Biochemist: The target is coenzyme PQQ synthesis protein D (PqqD) from Couchioplanes caeruleus, and the binder is a nanobody.

Target sequence: MYPTSVPTALLDVRVRRIGGDFLLSRADRSYSLSDSAAFIWQQIDGRRDATEIAHRLAAEYEVATDAALADTLGVLHELTGLGLLGHAETQTGTGA

Starting nanobody: EVQLVESGGGLVQAGGSLRLSCAASGFTVRNEDATWYRQAPGKEREWVAAILGDGSTKYADSVKGRFTISRDNSKNTVYLQMNSLKPEDTAVYYCNVLVRYGTYISIGYWGQGTQVTVSS

Computed backbone of the complex, before any changes:
């Protein structure tokens, strides 16, 4: 994952909240995200690159941009390793 | 191979006690967050009790003073001691353990559940 990478969530990933925990589920597995990871996940729209997501994280948590970028890339790396992110698509004219 | 197995459920009269076990294999429960949930027929799954990685415990209001969650690291097992059982405690009880994947994400493992039935 690079600062210019544009992450995309897989369509079969579901978001759940149980007892205040932010969970992703896919197939028979569930994944608990830290508060900052949950925020980063919610910024993934297939259009924002990692740098833009990091700017939003920095603003939300009032932290330095370079620290926010490191956290953002770290989260995106873990999501990729767990198979929860798709590849960036180059298609135009597809819905939202 | 990661596995959680709940046991210790059964039929018990109101006012009685049961101890549920959640035995882990393929990973250690030391320093991991473990949580008991329950689900009664026709209801949503409900949080019951948690033991955090640092050993601190939390309880739902409906079970405080009656249930105790604990961990035995030598047996790699989490327990739920249920005392003063009531008919409304009747449910399938599930164990969940969050295993750290990295800095930001944990993988949640679930058992298949154990039935607790409290008769009046």
């Amino acid at each position: 994952m690079y600062p210019t990478s544009v992450p995309t969530a897989l369509l079969d990933v579901r978001v759940r909240r149980i007892g205040g925990d932010f969970l992703l589920s896919r197939a028979d597995r569930s994944y608990s995200l830290s508060d900052s990871a949950a925020f980063i996940w919610q910024q993934i729209d297939g259009r924002r690159d990692a740098t833009e997501i990091a700017h939003r994280l920095a603003a939300e948590y009032e932290v330095a941009t370079d620290a926010a970028l490191a956290d953002t890339l770290g989260v995106l790396h873990e999501l990729t390793g767990l198979g929860l992110l798709g590849h960036a698509e180059t298609q135009t004219g597809t819905g939202a | 191979e990661v596995q959680l197995v709940e046991s210790g459920g059964g039929l018990v009269q109101a006012g009685g006690s049961l101890r549920l076990s959640c035995a882990a294999s393929g990973f250690t429960v030391r320093n991991e967050d473990a949580t008991w949930y329950r689900q009664a027929p026709g209801k949503e799954r409900e949080w019951v009790a948690a033991i955090l990685g640092d050993g601190s415990t939390k309880y739902a209001d409906s079970v405080k003073g009656r249930f105790t969650i604990s961990r035995d690291n030598s047996k790699n097992t989490v327990y739920l001691q249920m005392n003063s059982l009531k008919p409304e405690d009747t449910a399938v009880y599930y164990c969940n353990v969050l295993v750290r994947y990295g800095t930001y994400i944990s993988i949640g493992y679930w058992g298949q559940g154990t039935q607790v039935t409290v008769s009046s």

What does the site look like?

Structural biologist: The target offers strand residues Leu23 and Arg29 to Leu33, a loop at Ser34, and a helical face including Asp71, Gly74, Val75, Glu78, Leu79 and Leu82. The nanobody, numbered sequentially along its chain, meets it mainly through CDR3. No binding has been measured: every structure and outcome here is a computed prediction.

Biochemist: What happens when the binder's CDR3 glycine 108 goes to glutamate?

Structural biologist: That is predicted to strengthen binding. Gly108 hydrogen-bonds to the target's Ser30 through its backbone. Glu108 keeps the backbone pairing, and its side chain now rests against Ser30 and hydrogen-bonds to it, which plausibly outweighs the loss of a bond from framework Trp110 to that serine. This becomes the incumbent, the design to beat.

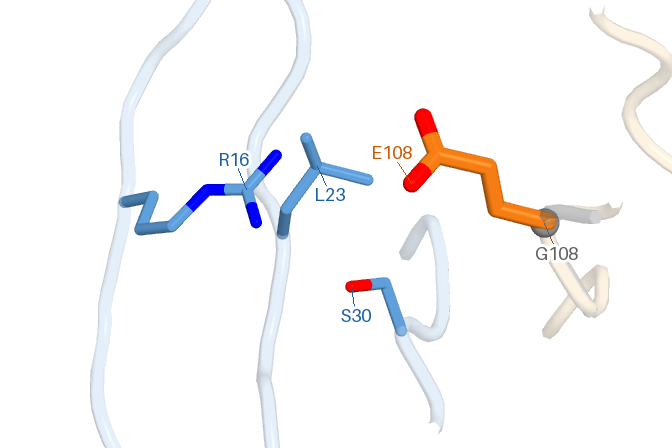
Glycine 108 to glutamate near target Arg16, Leu23 and Ser30, with the old side chain gray, the new one orange and target residues blue. Dashes in these pictures mark polar contacts in a single prediction; the description keeps to bonds found in a majority of the models.

Biochemist: And tyrosine 104 to asparagine, in the middle of CDR3?

Structural biologist: The variant is predicted to bind worse, so Tyr104 stays. The tyrosine lies along the target's helix over Asp71, Gly74, Val75 and Glu78, and hydrogen-bonds to Asp71. Asparagine keeps the backbone bonds to Ser34 and Glu78 and adds a side-chain bond to Glu78, but loses Asp71 and Gly74. It seems too short to cover this surface.

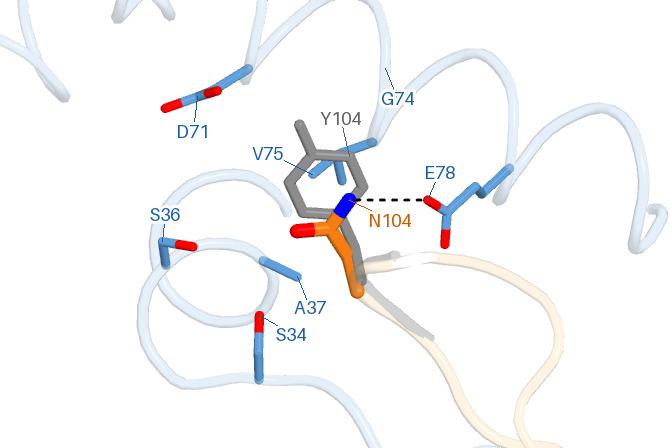
Tyrosine 104 to asparagine, with target Ser34, Asp71, Gly74, Val75 and Glu78.

Biochemist: What about the binder's glycine 102 to aspartate, together with threonine 103 to serine?

Structural biologist: Predicted binding weakens sharply, and neither is kept. Gly102 only grazes the target's Glu78, whereas aspartate puts a negative charge beside it. Ser103 loses the backbone bond Thr103 makes to Glu78 and just brushes Ser34. The binder's Tyr101 and Tyr104 also lose some helix contact, although Glu108 gains a salt bridge to the target's Arg16. The loop appears disturbed, but I cannot separate the two substitutions.

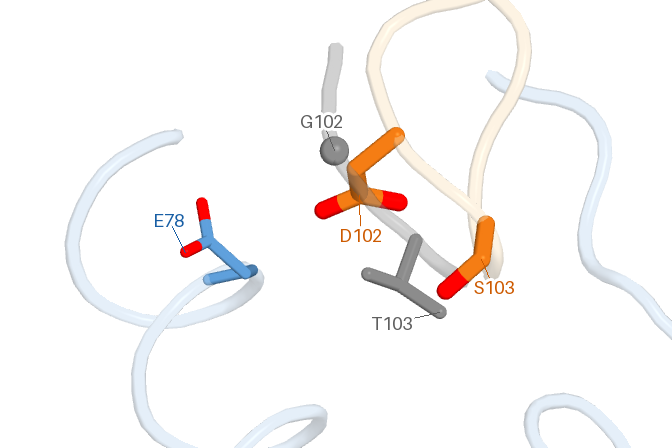
Glycine 102 to aspartate and threonine 103 to serine, beside target Glu78.

Biochemist: Suppose the binder's leucine 98 goes to phenylalanine and threonine 103 to arginine.

Structural biologist: This pair is predicted to bind better, and both join Glu108 in the new incumbent. Leu98 touches the target's Ser32, while the larger ring also reaches Leu23, a suitable hydrophobic partner. Arg103 makes the same backbone bond to Glu78 as threonine. The extra packing is a tempting explanation, but neither substitution appears alone, so the credit stays with the pair.

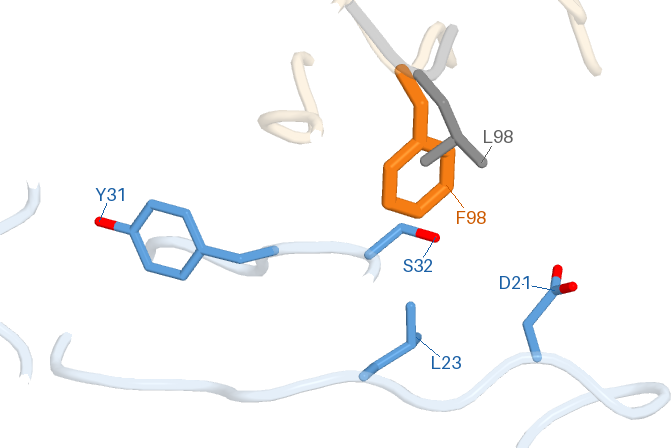
Leucine 98 to phenylalanine, with target Asp21, Leu23, Tyr31 and Ser32.

Biochemist: How does the binder's serine 106 to glycine fare?

Structural biologist: It is expected to weaken binding greatly, and the incumbent stands. Both residues pair their backbone with the target's Ser32. Elsewhere, though, Phe98 loses the target's Leu23, and Glu108 loses its side-chain bond to Ser30. Glycine's flexibility may loosen the stretch of CDR3 lying along the target's strand.

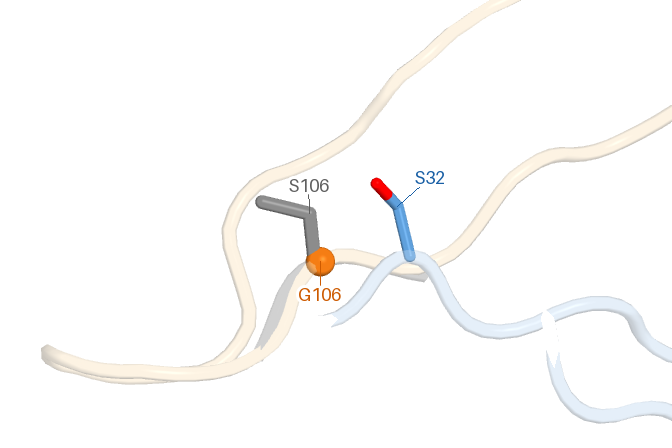
Serine 106 to glycine, opposite target Ser32.

Biochemist: Take isoleucine 105 to valine with tyrosine 109 to arginine, both in CDR3.

Structural biologist: Together they are predicted to weaken binding, so both are dropped. Ile105 sits between the target's strand and helix, against Tyr31, Leu33, Glu78, Leu79 and Leu82. The shorter valine gives up only the packing against Glu78. Tyr109 lies against the target's Arg29, where arginine brings positive charges together. Repulsion is a plausible cause, though this step does not isolate it.

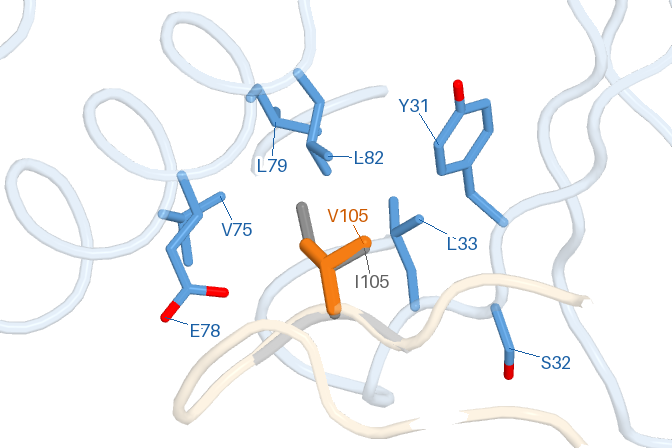
Isoleucine 105 to valine, among target Tyr31, Leu33, Glu78, Leu79 and Leu82.

Biochemist: What does the binder's phenylalanine 98 to tyrosine do?

Structural biologist: Modelled binding gets worse, and Phe98 remains. Either ring meets the target's Leu23 and Ser32, so the contacts do not explain the difference. Perhaps the hydroxyl is partly shielded from water without gaining a partner.

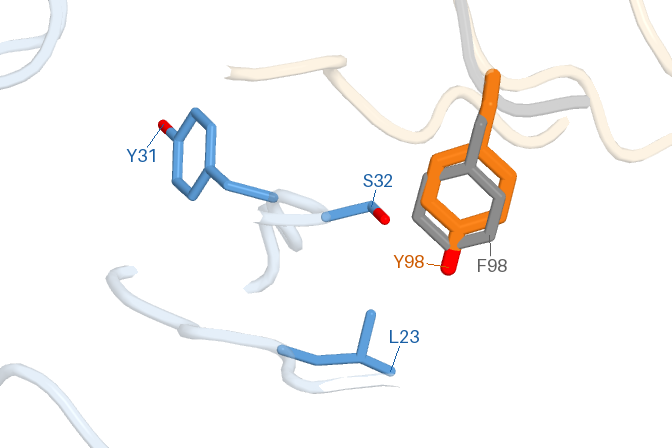
Phenylalanine 98 to tyrosine, near target Leu23, Tyr31 and Ser32.

Biochemist: And the binder's isoleucine 105 to tyrosine?

Structural biologist: That design is predicted to bind far worse and is set aside. Tyrosine still touches the target's Tyr31, Glu78 and Leu82, but loses Leu33, Leu79 and the backbone bond to Glu78. The binder's Tyr101 comes off the helix, and Arg103 trades its backbone bond to Glu78 for a salt bridge to Asp71. The ring is probably too bulky for this hydrophobic groove and displaces its neighbours.

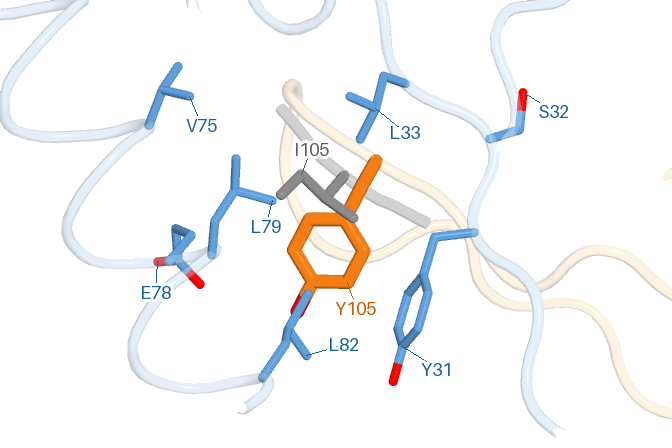
Isoleucine 105 to tyrosine, among target Tyr31, Leu33, Glu78, Leu79 and Leu82.

Biochemist: How about glycine 102 to serine in the binder?

Structural biologist: Predicted binding is about the same, so the incumbent holds. Serine turns glycine's faint contact with the target's Glu78 into a hydrogen bond, and Arg103 gains a salt bridge to the target's Asp71. However, the backbones of Arg103, Tyr104 and Ile105 lose their bonds to Glu78. The gains and losses seem to cancel.

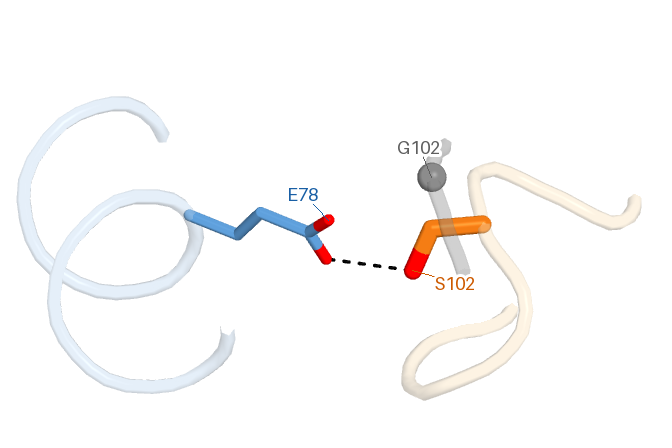
Glycine 102 to serine, beside target Glu78.

Biochemist: What if the binder's serine 106 goes to alanine?

Structural biologist: That is predicted to leave binding essentially unchanged, and Ser106 stays. The backbone pairing with the target's Ser32 persists. Set beside the glycine result, this suggests that the hydroxyl is dispensable, while having a small side chain helps hold the backbone in shape.

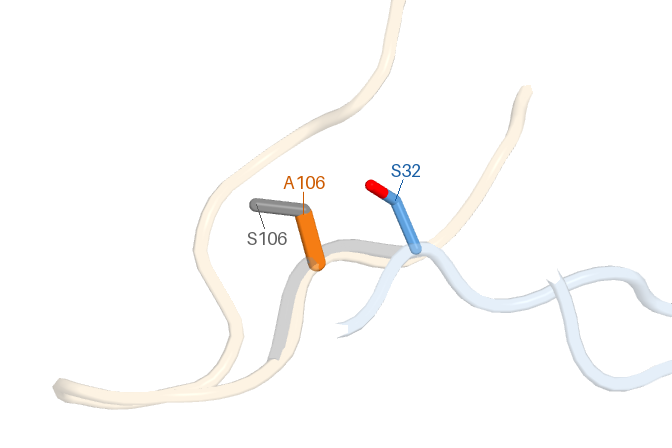
Serine 106 to alanine, opposite target Ser32.

Biochemist: And CDR3 tyrosine 101 to glutamine?

Structural biologist: The substitution is predicted to weaken binding and is not kept. Tyr101 leans on Glu78 and Leu82 of the target's helix, whereas glutamine finds no lasting contact. A flexible polar chain is probably a poor replacement for a broad ring against leucine.

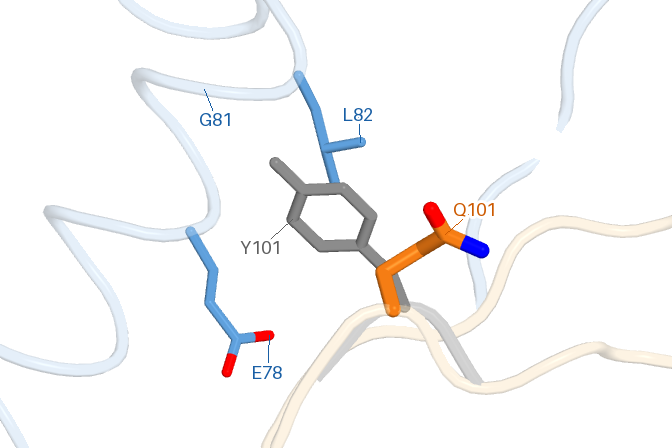
Tyrosine 101 to glutamine, near target Glu78, Gly81 and Leu82.

Biochemist: Consider the binder's glycine 102 to glutamate with tyrosine 109 to phenylalanine.

Structural biologist: Binding is predicted to change little, and the incumbent remains. Glu102 brings a like charge near the target's Glu78 but, unlike glycine, also packs against it. Phe109 rests on the target's Arg29 as tyrosine does, suggesting the ring is enough. Since an acid at 102 is tolerated here, charge alone may not explain the earlier aspartate and serine pair.

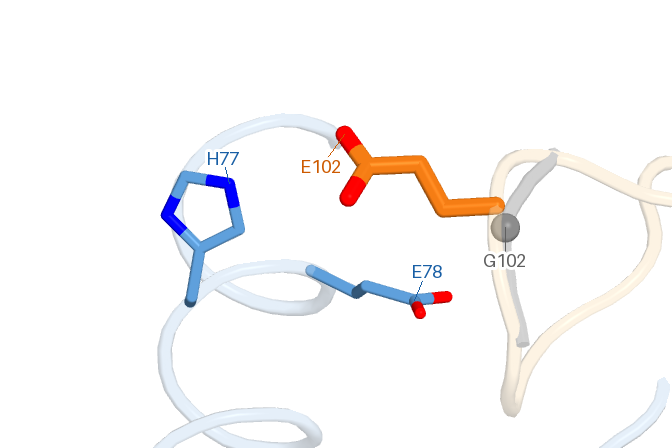
Glycine 102 to glutamate, with target His77 and Glu78.

Biochemist: What comes of the binder's tyrosine 104 to histidine plus isoleucine 105 to asparagine?

Structural biologist: Much weaker binding is predicted, so neither carries forward. The variant cannot be placed reliably on the target, leaving no new contacts to interpret. The original residues cover the helix and fill the groove beside it. Making both smaller and more polar plausibly removes the main anchor, though their shares are unknown.

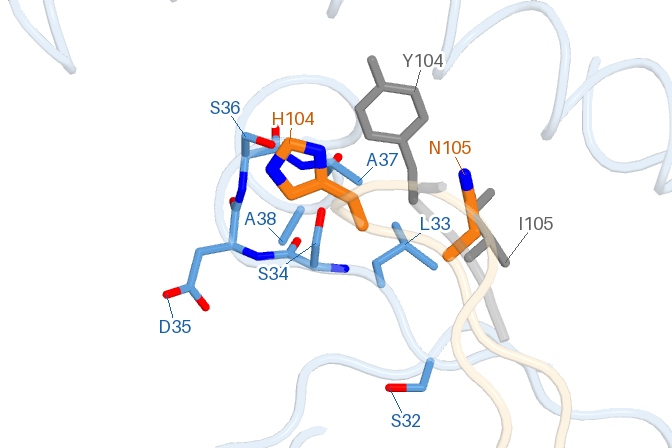
Tyrosine 104 to histidine and isoleucine 105 to asparagine, laid onto the earlier design's pose, near target Ser32 to Ala38.

Biochemist: And the binder's serine 106 to isoleucine?

Structural biologist: This is predicted to bind worse, leaving Ser106 in place. The backbone still pairs with the target's Ser32, but Phe98 loses the target's Leu23. A bulky branched side chain may nudge that ring aside. With glycine and alanine in mind, the position seems to suit a small side chain.

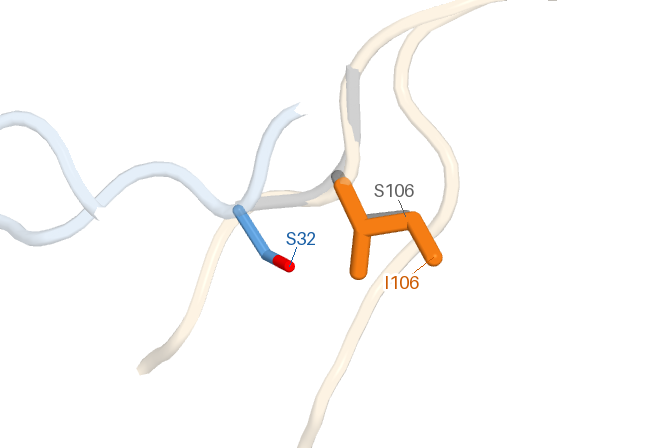
Serine 106 to isoleucine, opposite target Ser32.

Biochemist: What about the binder's tyrosine 101 to glycine?

Structural biologist: Binding is expected to weaken, so Tyr101 is retained. The ring's packing on the target's Glu78 and Leu82 disappears, and nothing steady replaces it. Glutamine has the same effect, which points to the lost ring as the cause.

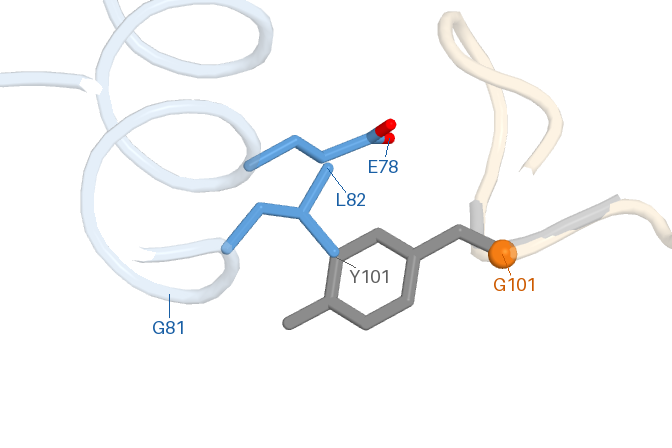
Tyrosine 101 to glycine, near target Glu78, Gly81 and Leu82.

Biochemist: How do the binder's isoleucine 105 to valine and isoleucine 107 to valine fare together?

Structural biologist: They are predicted to bind about as well as the incumbent, which stays. Val105 loses packing on the target's Glu78 and Leu79 but keeps Tyr31, Leu33, Leu82 and the backbone bond to Glu78. Val107 meets Arg29, Tyr31 and Leu82, just as isoleucine does. Modest trimming seems tolerated, which makes Arg109 the likelier cause of the earlier loss with Val105.

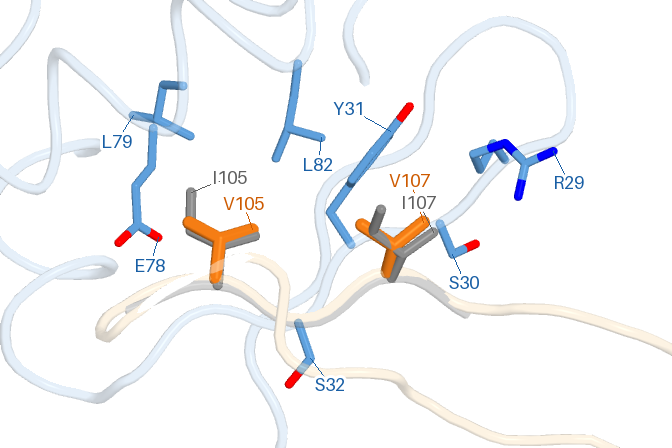
Isoleucines 105 and 107 to valine, with target Arg29, Tyr31, Glu78, Leu79 and Leu82.

Biochemist: Which design comes out best overall?

Structural biologist: The one carrying leucine 98 to phenylalanine, threonine 103 to arginine and glycine 108 to glutamate. It is predicted to bind better than the start, with moderate confidence in the modelled interface.

Final nanobody: EVQLVESGGGLVQAGGSLRLSCAASGFTVRNEDATWYRQAPGKEREWVAAILGDGSTKYADSVKGRFTISRDNSKNTVYLQMNSLKPEDTAVYYCNVFVRYGRYISIEYWGQGTQVTVSS

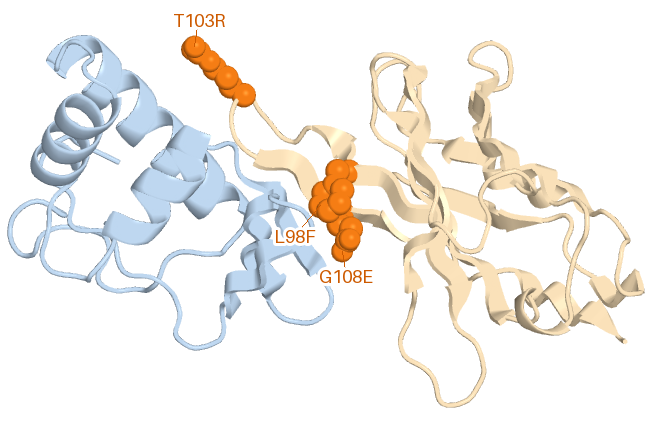
The whole final complex, with the target pale blue, the binder pale orange and side chains that differ from the start as orange spheres.

Biochemist: So what does this target want from a binder?

Structural biologist: The predictions favor a CDR3 whose backbone pairs with the target's Ser30, Ser32 and Ser34, anchored by tyrosine at 104 along the helix and a branched aliphatic residue at 105 in the groove. Around that core, they favor a ring at 101 against the target's Leu82, a small side chain at 106, isoleucine or valine at 107, glutamate at 108 for Ser30, and a ring at 109 against Arg29. Phenylalanine at 98 and arginine at 103 are favored as a pair.

They disfavor shrinking 101 or 104, tyrosine at 98 or 105, glycine or bulk at 106, and probably a positive charge facing the target's Arg29. A new hydrogen bond or salt bridge brings no predicted gain in these steps when it comes at the cost of existing packing on the helix or backbone bonds to Glu78.